# Interface chemistry of a minibinder for 3-hydroxybutyryl-CoA dehydratase

The target was an actinomycete 3-hydroxybutyryl-CoA dehydratase, possibly a single domain of it: MSTDHDSGPEHTRVALERDGHVAIITFENPPLNIITAQLRPQLMAAISAVRDDSSVRCVILTGAGDRAFCAGADLNEEAELTPTSVRQFLEDDCEIFDALEELAVPVIAAVNGHCMGGGLELALSCDIRIVADDAKHLGAGVKVGLVVSTTRMTRIAGQAVAKDVLLTGRIFDGAEAVRLGLASEAVARTEVLATALRWAHQISARAPLAVRRTKQSIHEASTLSYSEAMSRELDHFAALSATDDHKHAIQAFFSRTDPTFIGK

The starting design was a 74-residue minibinder: MTKKQRRYERAMERLREIQERIDESGEDTPDDRNDRAVIRAMMFVFPELATDDNDDDDDGVDYEDIVDELEARR

The predicted pose of the binder on its target:
Amino acid sequence: MSTDHDSGPEHTRVALERDGHVAIITFENPPLNIITAQLRPQLMAAISAVRDDSSVRCVILTGAGDRAFCAGADLNEEAELTPTSVRQFLEDDCEIFDALEELAVPVIAAVNGHCMGGGLELALSCDIRIVADDAKHLGAGVKVGLVVSTTRMTRIAGQAVAKDVLLTGRIFDGAEAVRLGLASEAVARTEVLATALRWAHQISARAPLAVRRTKQSIHEASTLSYSEAMSRELDHFAALSATDDHKHAIQAFFSRTDPTFIGK
Amino acid sequence: MTKKQRRYERAMERLREIQERIDESGEDTPDDRNDRAVIRAMMFVFPELATDDNDDDDDGVDYEDIVDELEARR
């Protein structure tokens, strides 16, 4: 167990805010929002807090400021890395990425600026990306003799896009991220958070149990055989058909009103 | 001297200056450790952000200004 609680961070680097059922996680480590050993546990704590809060229906993850979303993560300064020690370091570093992907609610990356290295992986670990149209994106692995982001990039945008950007190591902007299928919308930097909020509130207005199971079902579709994924989809349907929110939605449909969902 | 060389030398100088302050004060604070981590990560990132050795800002990011800004926040 770490005893560093008494020495706590001298700077708070992660803010967790609420807008209704939307949680907004903002991390700050100027000038480029590098994920460091000081920032990492604060970000993990914010992710855990939203995981444990049943009133949260959607999460926005963004960087503070207007220069970068996240231009990388700290390489451990203390390691003389061997193949074995580098694997353990990477598994620990991946904890944030896995935690975001495993959240039951959708996560929107509001990519407010440059998105590089571990920052690109962070954005790829979210469900939806809303990007600044001029934000530079870079998967720099091959430029430094490494392999990065191949699994998530391929699953999101397919082999052709992954080979295009990851074999060349080329920089692409947010407008191109949309054209490539990596992002859903590209806007001016000043509009990124507001646009992400619009998407998050649309999601939050839906039946939250259905949103959670839909995210899970989409993930299962990418990992299971066709027939197994279809069977899981039917299980999700059957479970949701018994919820109060489904019954209320049917009543609202016949009454030509908008339903209000309570998550039961 | 190329832009990459200037940025590397600036970053190394800043790391040395931080170490000198730690040696003089006898304290290596969490913020000092964070600043060194940021500078090391930026040494990796900035060669990827810059266009080549023509000395022009190509992406609106000036490594020397950022390193100075980080130091000035102390």

The site combined a polar edge (target H11, R13, N29, T36 and Q38), a nonpolar stretch (target P30, P31, L32 and I34), and a patch where target M116, L138 and V144 lay near K136 and K143. The binder met it with its second helix, the following loop and its third helix. All structures and binding effects described here were computed, not measured. Each candidate was compared with the parent sequence, meaning the best design up to that point.

## The second helix

The first candidate changed the binder from F to E at position 46 and from E to D at position 48. Predicted affinity was essentially unchanged. Position 46 had no lasting contact with the target as either residue. Binder E48 had rested against target L138 and K143 and formed a salt bridge with the lysine. The shorter aspartate kept the packing but lost the bridge, which suggested that this charge pair contributed little. The parent sequence was retained.

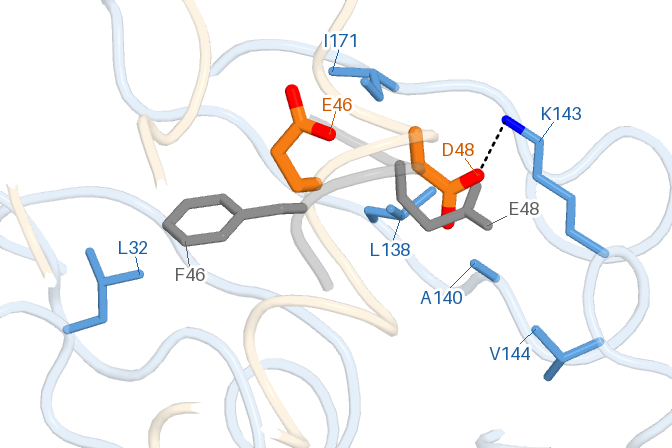
Binder replacements F to E at 46 and E to D at 48 with target L138, K143 and V144; old side chains are gray, new ones orange and target residues blue. Dashes in these pictures mark polar contacts in a single prediction; a bond that most other predictions lack is treated as absent in the text.

Replacing A with I at position 37 decreased predicted affinity. The binder's alanine had sat against target T36 and D74, whereas the isoleucine variant could not be placed reliably on the target. A branched side chain probably needed more room than this close approach allowed, and alanine was kept.

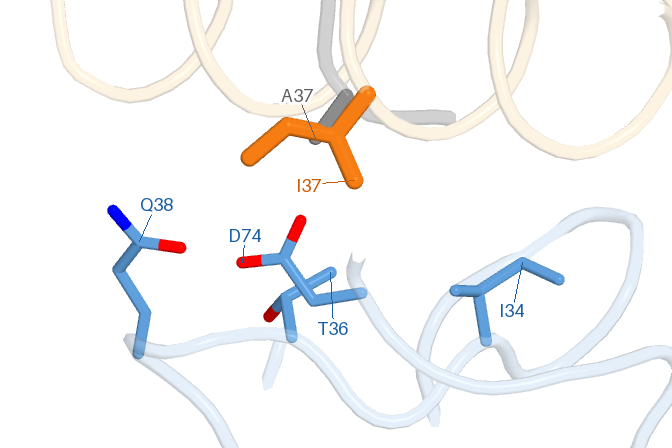
A to I at binder position 37, with target I34, T36, Q38 and D74.

The next candidate combined V to L at position 38 with V to T at loop position 61, and predicted affinity decreased. Binder V38 had leaned on target I34, while V61 only grazed target H114. The new binding arrangement was uncertain, and the candidate was dropped. Crowding by the longer leucine was plausible, but its effect could not be separated from that of the threonine.

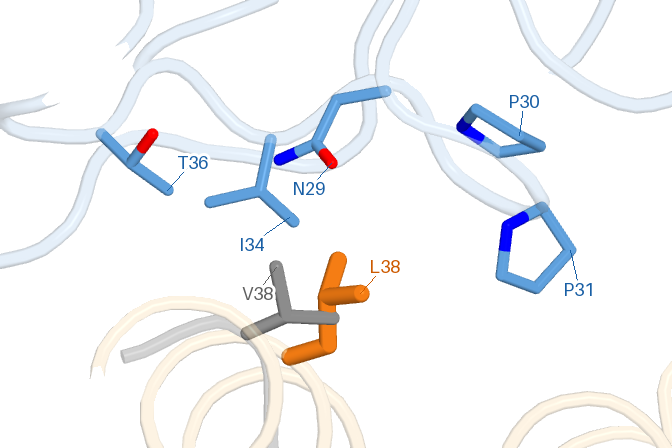
V to L at binder position 38, near target N29, P31 and I34.

With V to D at position 45, predicted affinity decreased, and the model gave no dependable complex. Binder V45 had made only light contact with target A71 and M116. Even so, a carboxylate beside these nonpolar residues might have given up water without finding a polar partner. The valine stayed.

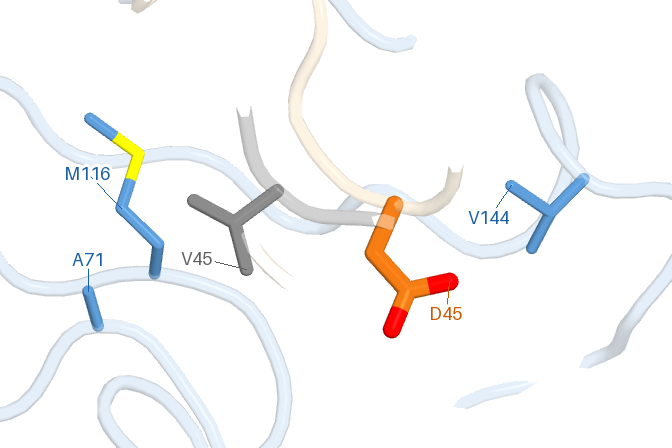
V to D at binder position 45, with target A71, M116 and V144.

Pairing R to L at position 40 with A to S at position 41 left predicted affinity about level. Binder R40 had formed a salt bridge with target E77, whereas leucine lay against target L75. Serine only brushed target I34 and L75, where alanine had packed against I34. The binder shifted, its R33 reaching target N76 and E80 while hydrogen bonds to target H11 and T36 were lost. Gains and losses apparently balanced, and the parent sequence stood.

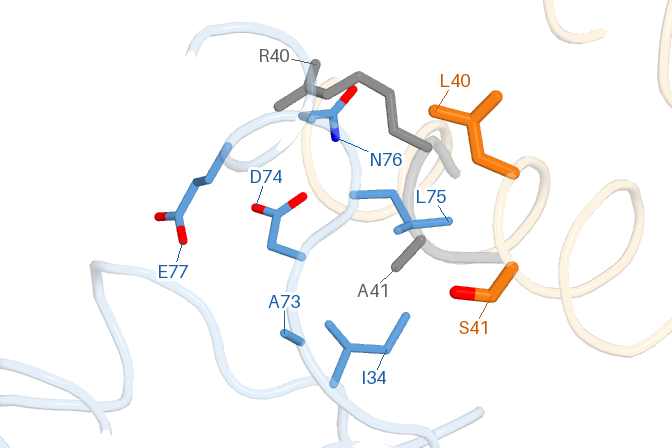
R to L at binder position 40 and A to S at 41, with target I34, L75 and E77.

A to G at position 41 was then combined with E to Q at position 48. Predicted affinity increased, and this candidate became the parent sequence. Glycine touched target I34, A73 and D74 only lightly. Glutamine exchanged the salt bridge to target K143 for a backbone hydrogen bond with that residue, and it settled against target A140 and V144. Binder F44 also gained contact with target L75 and L146, and binder N34 with target R13. Removing a methyl group may have let the helix sit closer, and a neutral amide may have suited the largely nonpolar patch, but neither replacement was tested alone.

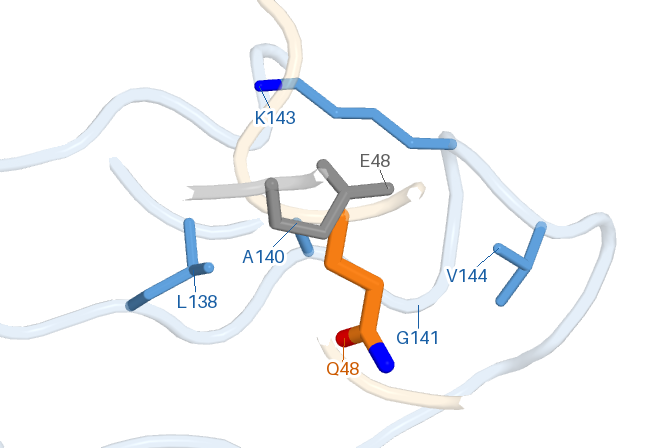
E to Q at binder position 48, with target L138, A140, K143 and V144.

On this new parent sequence, L to F at position 49 decreased predicted affinity and was not adopted. Binder L49 had fitted against target M116 and L138, but no trustworthy placement emerged for the variant. The rigid ring may have been hard to accommodate with the helix seated as it then was.

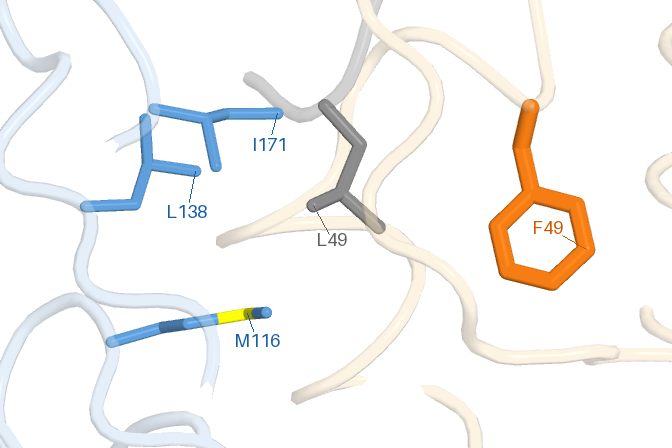
L to F at binder position 49, laid onto the earlier design's pose beside target M116, L138 and I171.

## The third helix and the preceding loop

Predicted affinity held steady after I to F at position 66. The binder's isoleucine had contacted target P31, L32 and R67, while phenylalanine kept only P31. Elsewhere, binder M42 gained target L32 and binder V45 gained target M116, as binder P47 and L70 lost their contacts. Nonpolar packing seemed to have been redistributed without net benefit, so isoleucine remained.

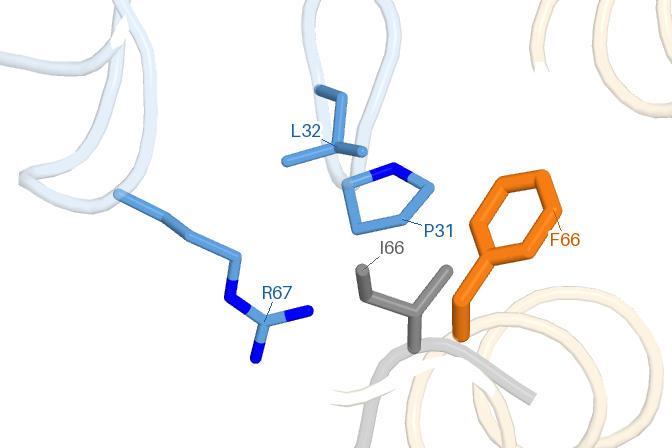
I to F at binder position 66, with target P31, L32 and R67.

A candidate carrying D to A at position 59 and D to Y at position 65 showed no appreciable change in predicted affinity. Binder D59 had only skimmed target K136, and alanine did the same while also grazing target I171. Tyrosine packed against target R67, which the aspartate had scarcely reached, but binder E69 lost its salt bridge to that arginine. Binder R36 gained a bridge to target E77, and binder R73 left target P30. These exchanges may have cancelled, and neither replacement was kept.

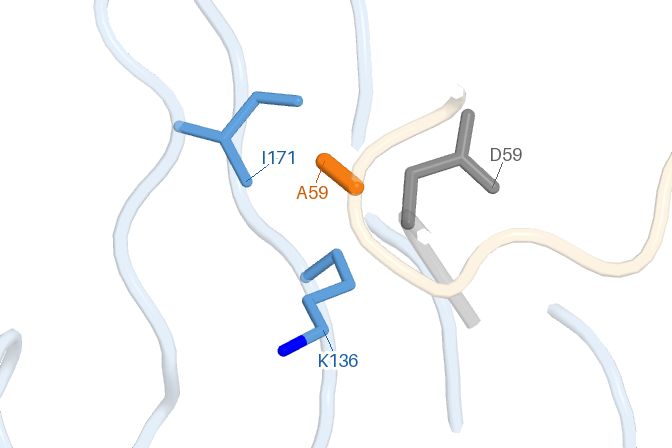
D to A at binder position 59, with target K136 and I171.

## Around target V144, I34 and K136

Replacing P with Y at position 47 increased predicted affinity by a large margin, making this candidate the parent sequence. Direct contact did not explain the gain, since proline had packed against target V144 and tyrosine hardly touched it. The neighbours changed instead. Binder V45 came to rest on target A71, and binder Q48 traded its packing on target A140 and V144 for packing on L138 and a hydrogen bond to the A140 backbone. Binder F44 lost target L146. Proline lacks the amide hydrogen that helices use for internal bonding, so its removal may have let the helix present these residues better.

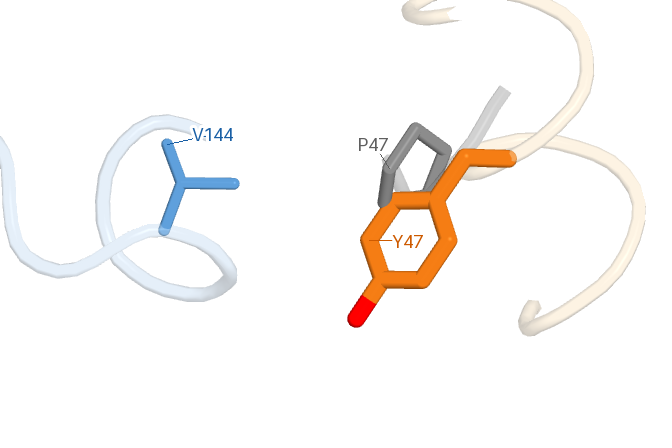
P to Y at binder position 47, beside target V144.

G to A at position 41, together with V to P at position 61, made little difference to predicted affinity. Alanine restored packing on target I34. Proline gave up the contact that binder V61 had made with target K136, and binder D59 lost its backbone hydrogen bond to that lysine. Either the effects offset each other or both were small, so glycine did not appear essential. The parent sequence was unchanged.

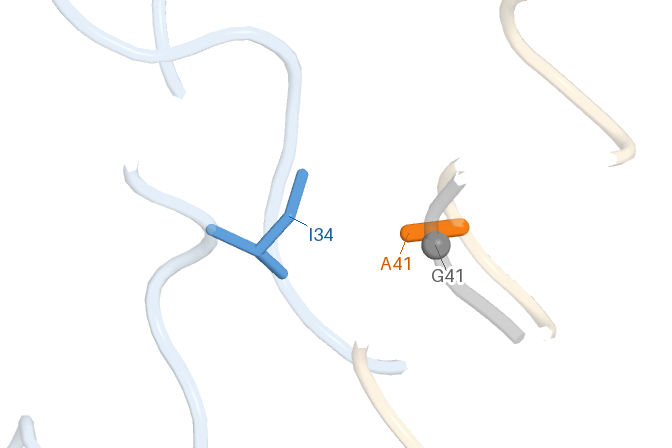
G to A at binder position 41, beside target I34.

L to F at position 49 was tried again, now alongside binder Y47, and predicted affinity was about the same. Leucine had packed only on target M116, while the ring also reached target H114, K136 and I171. Binder Q48, however, lost its hydrogen bond to the target A140 backbone. Tolerance of the ring evidently depended on position 47, the only difference from the earlier attempt. The broader contact brought no advantage, and leucine was retained.

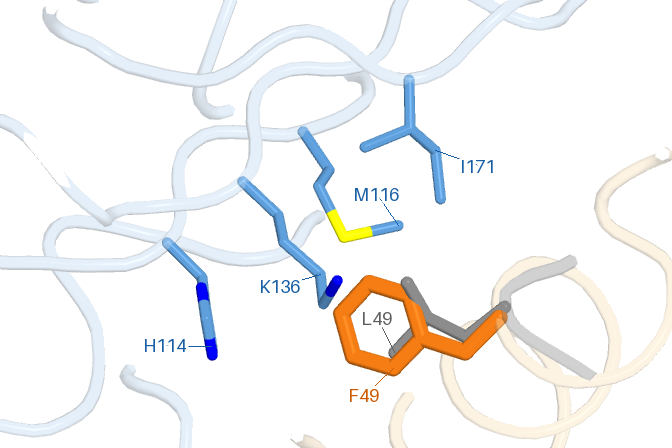
L to F at binder position 49, with target H114, M116, K136 and I171.

Nor did predicted affinity move appreciably with V to I at position 61. The extra carbon added target H114 to the existing contact with K136. Binder Q48 regained packing on target A140, but binder T51 lost its hydrogen bond to target K143. Slightly more bulk in this loop seemed tolerable without being useful, and valine stayed.

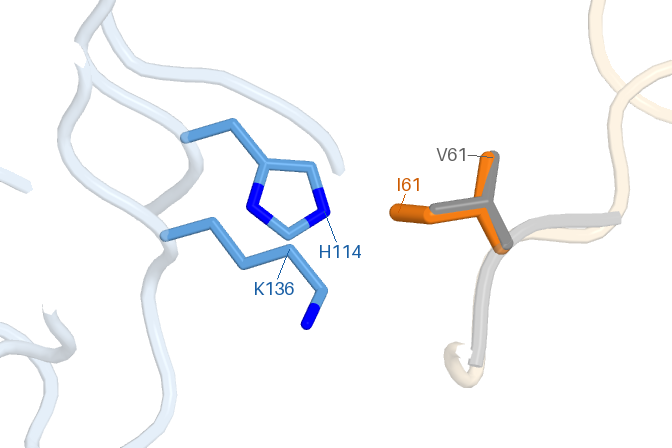
V to I at binder position 61, with target H114 and K136.

## The polar edge and the target prolines

The combination of P to E at position 30 and I to Y at position 66 sharply decreased predicted affinity and was discarded. Glutamate packed against target Q38, which the binder's proline had only grazed. Tyrosine kept target P31 but lost L32 and R67. The binder also shifted, breaking contacts between its D52, D59 and E69 and target I171, K136 and P31, respectively. Phenylalanine had lost the same contacts as tyrosine without penalty in an earlier parent sequence, so the hydroxyl, the glutamate or the changed background might have been responsible.

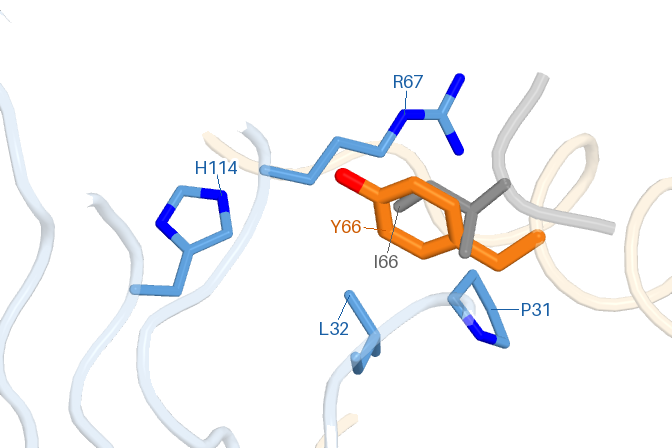
I to Y at binder position 66, with target P31, L32, R67 and H114.

For N to R at position 34, predicted affinity decreased. Binder N34 had nestled among target R13, T36 and Q38, with hydrogen bonds to N29 and T36 and a backbone hydrogen bond with Q38. Arginine kept some packing on Q38 but reached toward target P9 and hydrogen bonded to T12 instead. It was probably too long to reproduce the bonding of a compact amide, which both donates and accepts hydrogen bonds. Asparagine was kept.

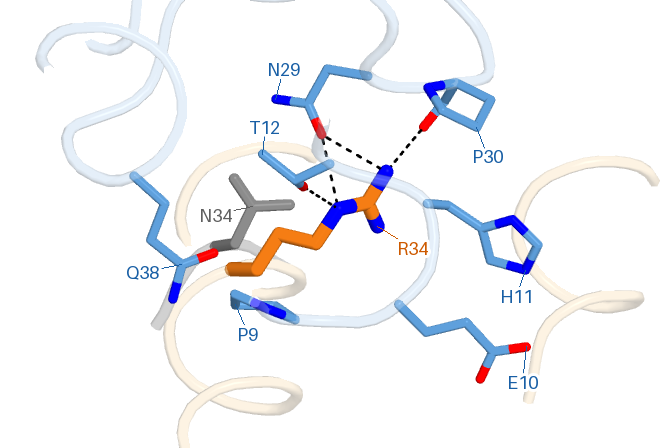
N to R at binder position 34, with target P9, T12, N29 and Q38.

When N to Y at position 34 was paired with D to E at position 59, the decrease in predicted affinity was large. Tyrosine lay against target P9 and Q38 with none of the asparagine's hydrogen bonds, and glutamate lost the backbone hydrogen bond to target K136. Binder R73 gained a backbone hydrogen bond with target H11, apparently too little to compensate. The arginine result pointed toward position 34, although the glutamate may have contributed. Both replacements were rejected.

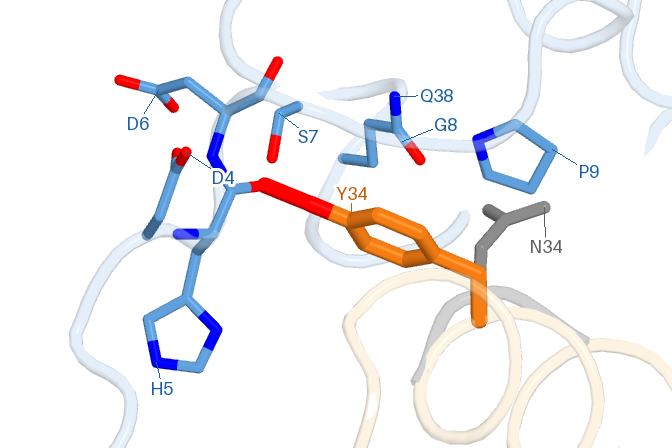
N to Y at binder position 34, with target P9 and Q38.

P to W at position 30 with R to E at position 40 gave much the same predicted affinity as the parent sequence, which was retained. Tryptophan spread across target H11, R13 and Q38, well beyond the proline's reach. Binder R40 had formed a salt bridge with target D74 and leaned on N76, whereas glutamate found no stable partner. The added aromatic contact may have paid for the lost charge pair.

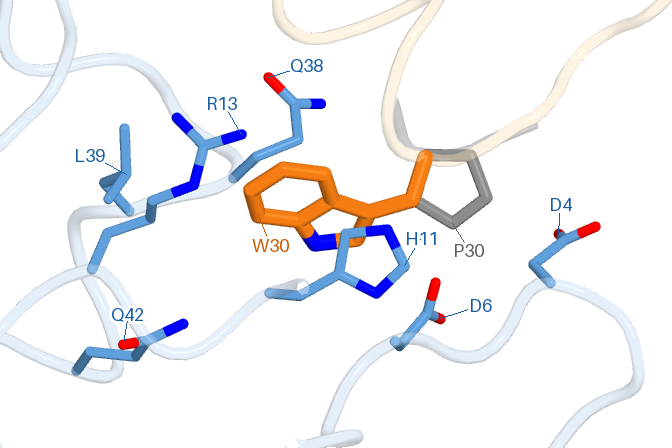
P to W at binder position 30, with target H11, R13 and Q38.

R to V at position 73 left predicted affinity effectively unaltered and was not carried forward. Valine preserved the packing on target P30 but could not replace the arginine's salt bridge to target E28. That bridge was probably worth little, as is common for charge pairs exposed to water.

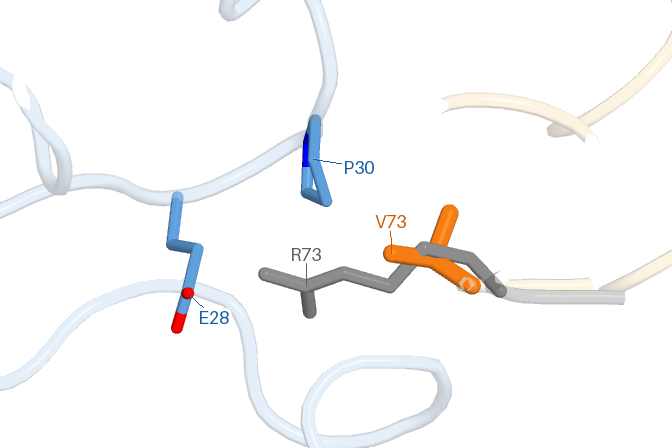
R to V at binder position 73, with target E28 and P30.

## The resulting design

The best design carried A to G at position 41, P to Y at position 47 and E to Q at position 48. Its interface was modelled with confidence, and its predicted affinity was far above that of the starting design.

Its sequence was: MTKKQRRYERAMERLREIQERIDESGEDTPDDRNDRAVIRGMMFVFYQLATDDNDDDDDGVDYEDIVDELEARR

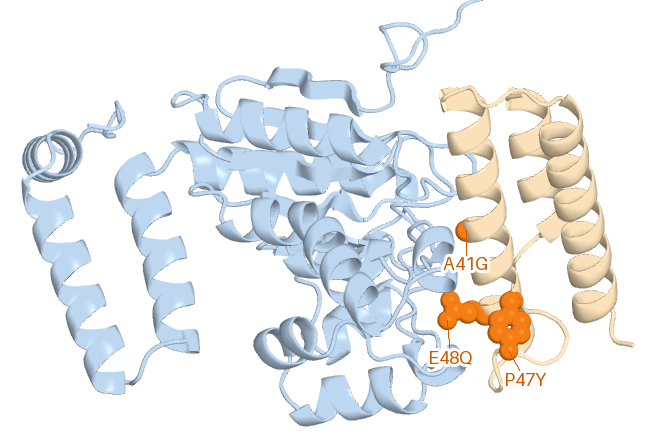
The whole final complex, with the target in pale blue, the binder in pale orange and side chains that differ from the start as orange spheres.

## What the predictions favored

The predictions favored a closely seated second helix. At the polar edge, binder N34 supplied a compact amide for target N29, T36 and Q38, supported by binder D31 against target H11 and R13. Position 37 preferred small alanine to isoleucine, and position 45 preferred nonpolar valine to aspartate. Binder F44 covered target L75 and V144, and binder L49 rested on M116. Tyrosine in place of proline at position 47 gave the clearest predicted gain, probably indirectly. Neutral Q48 bonded to the target backbone, although its benefit was seen only together with G41. On the third helix, binder I66 and L70 provided nonpolar cover for target P31.

The changes to avoid were long or aromatic residues at position 34, bulk at 37 and an acid at 45, along with phenylalanine at 49 while proline occupied 47. Leucine at 38 with threonine at 61, and glutamate at 30 with tyrosine at 66, were disfavored as pairs. Salt bridges from positions 40, 48 and 73 appeared replaceable, and enlarging a side chain to touch more of the target did not by itself increase predicted affinity.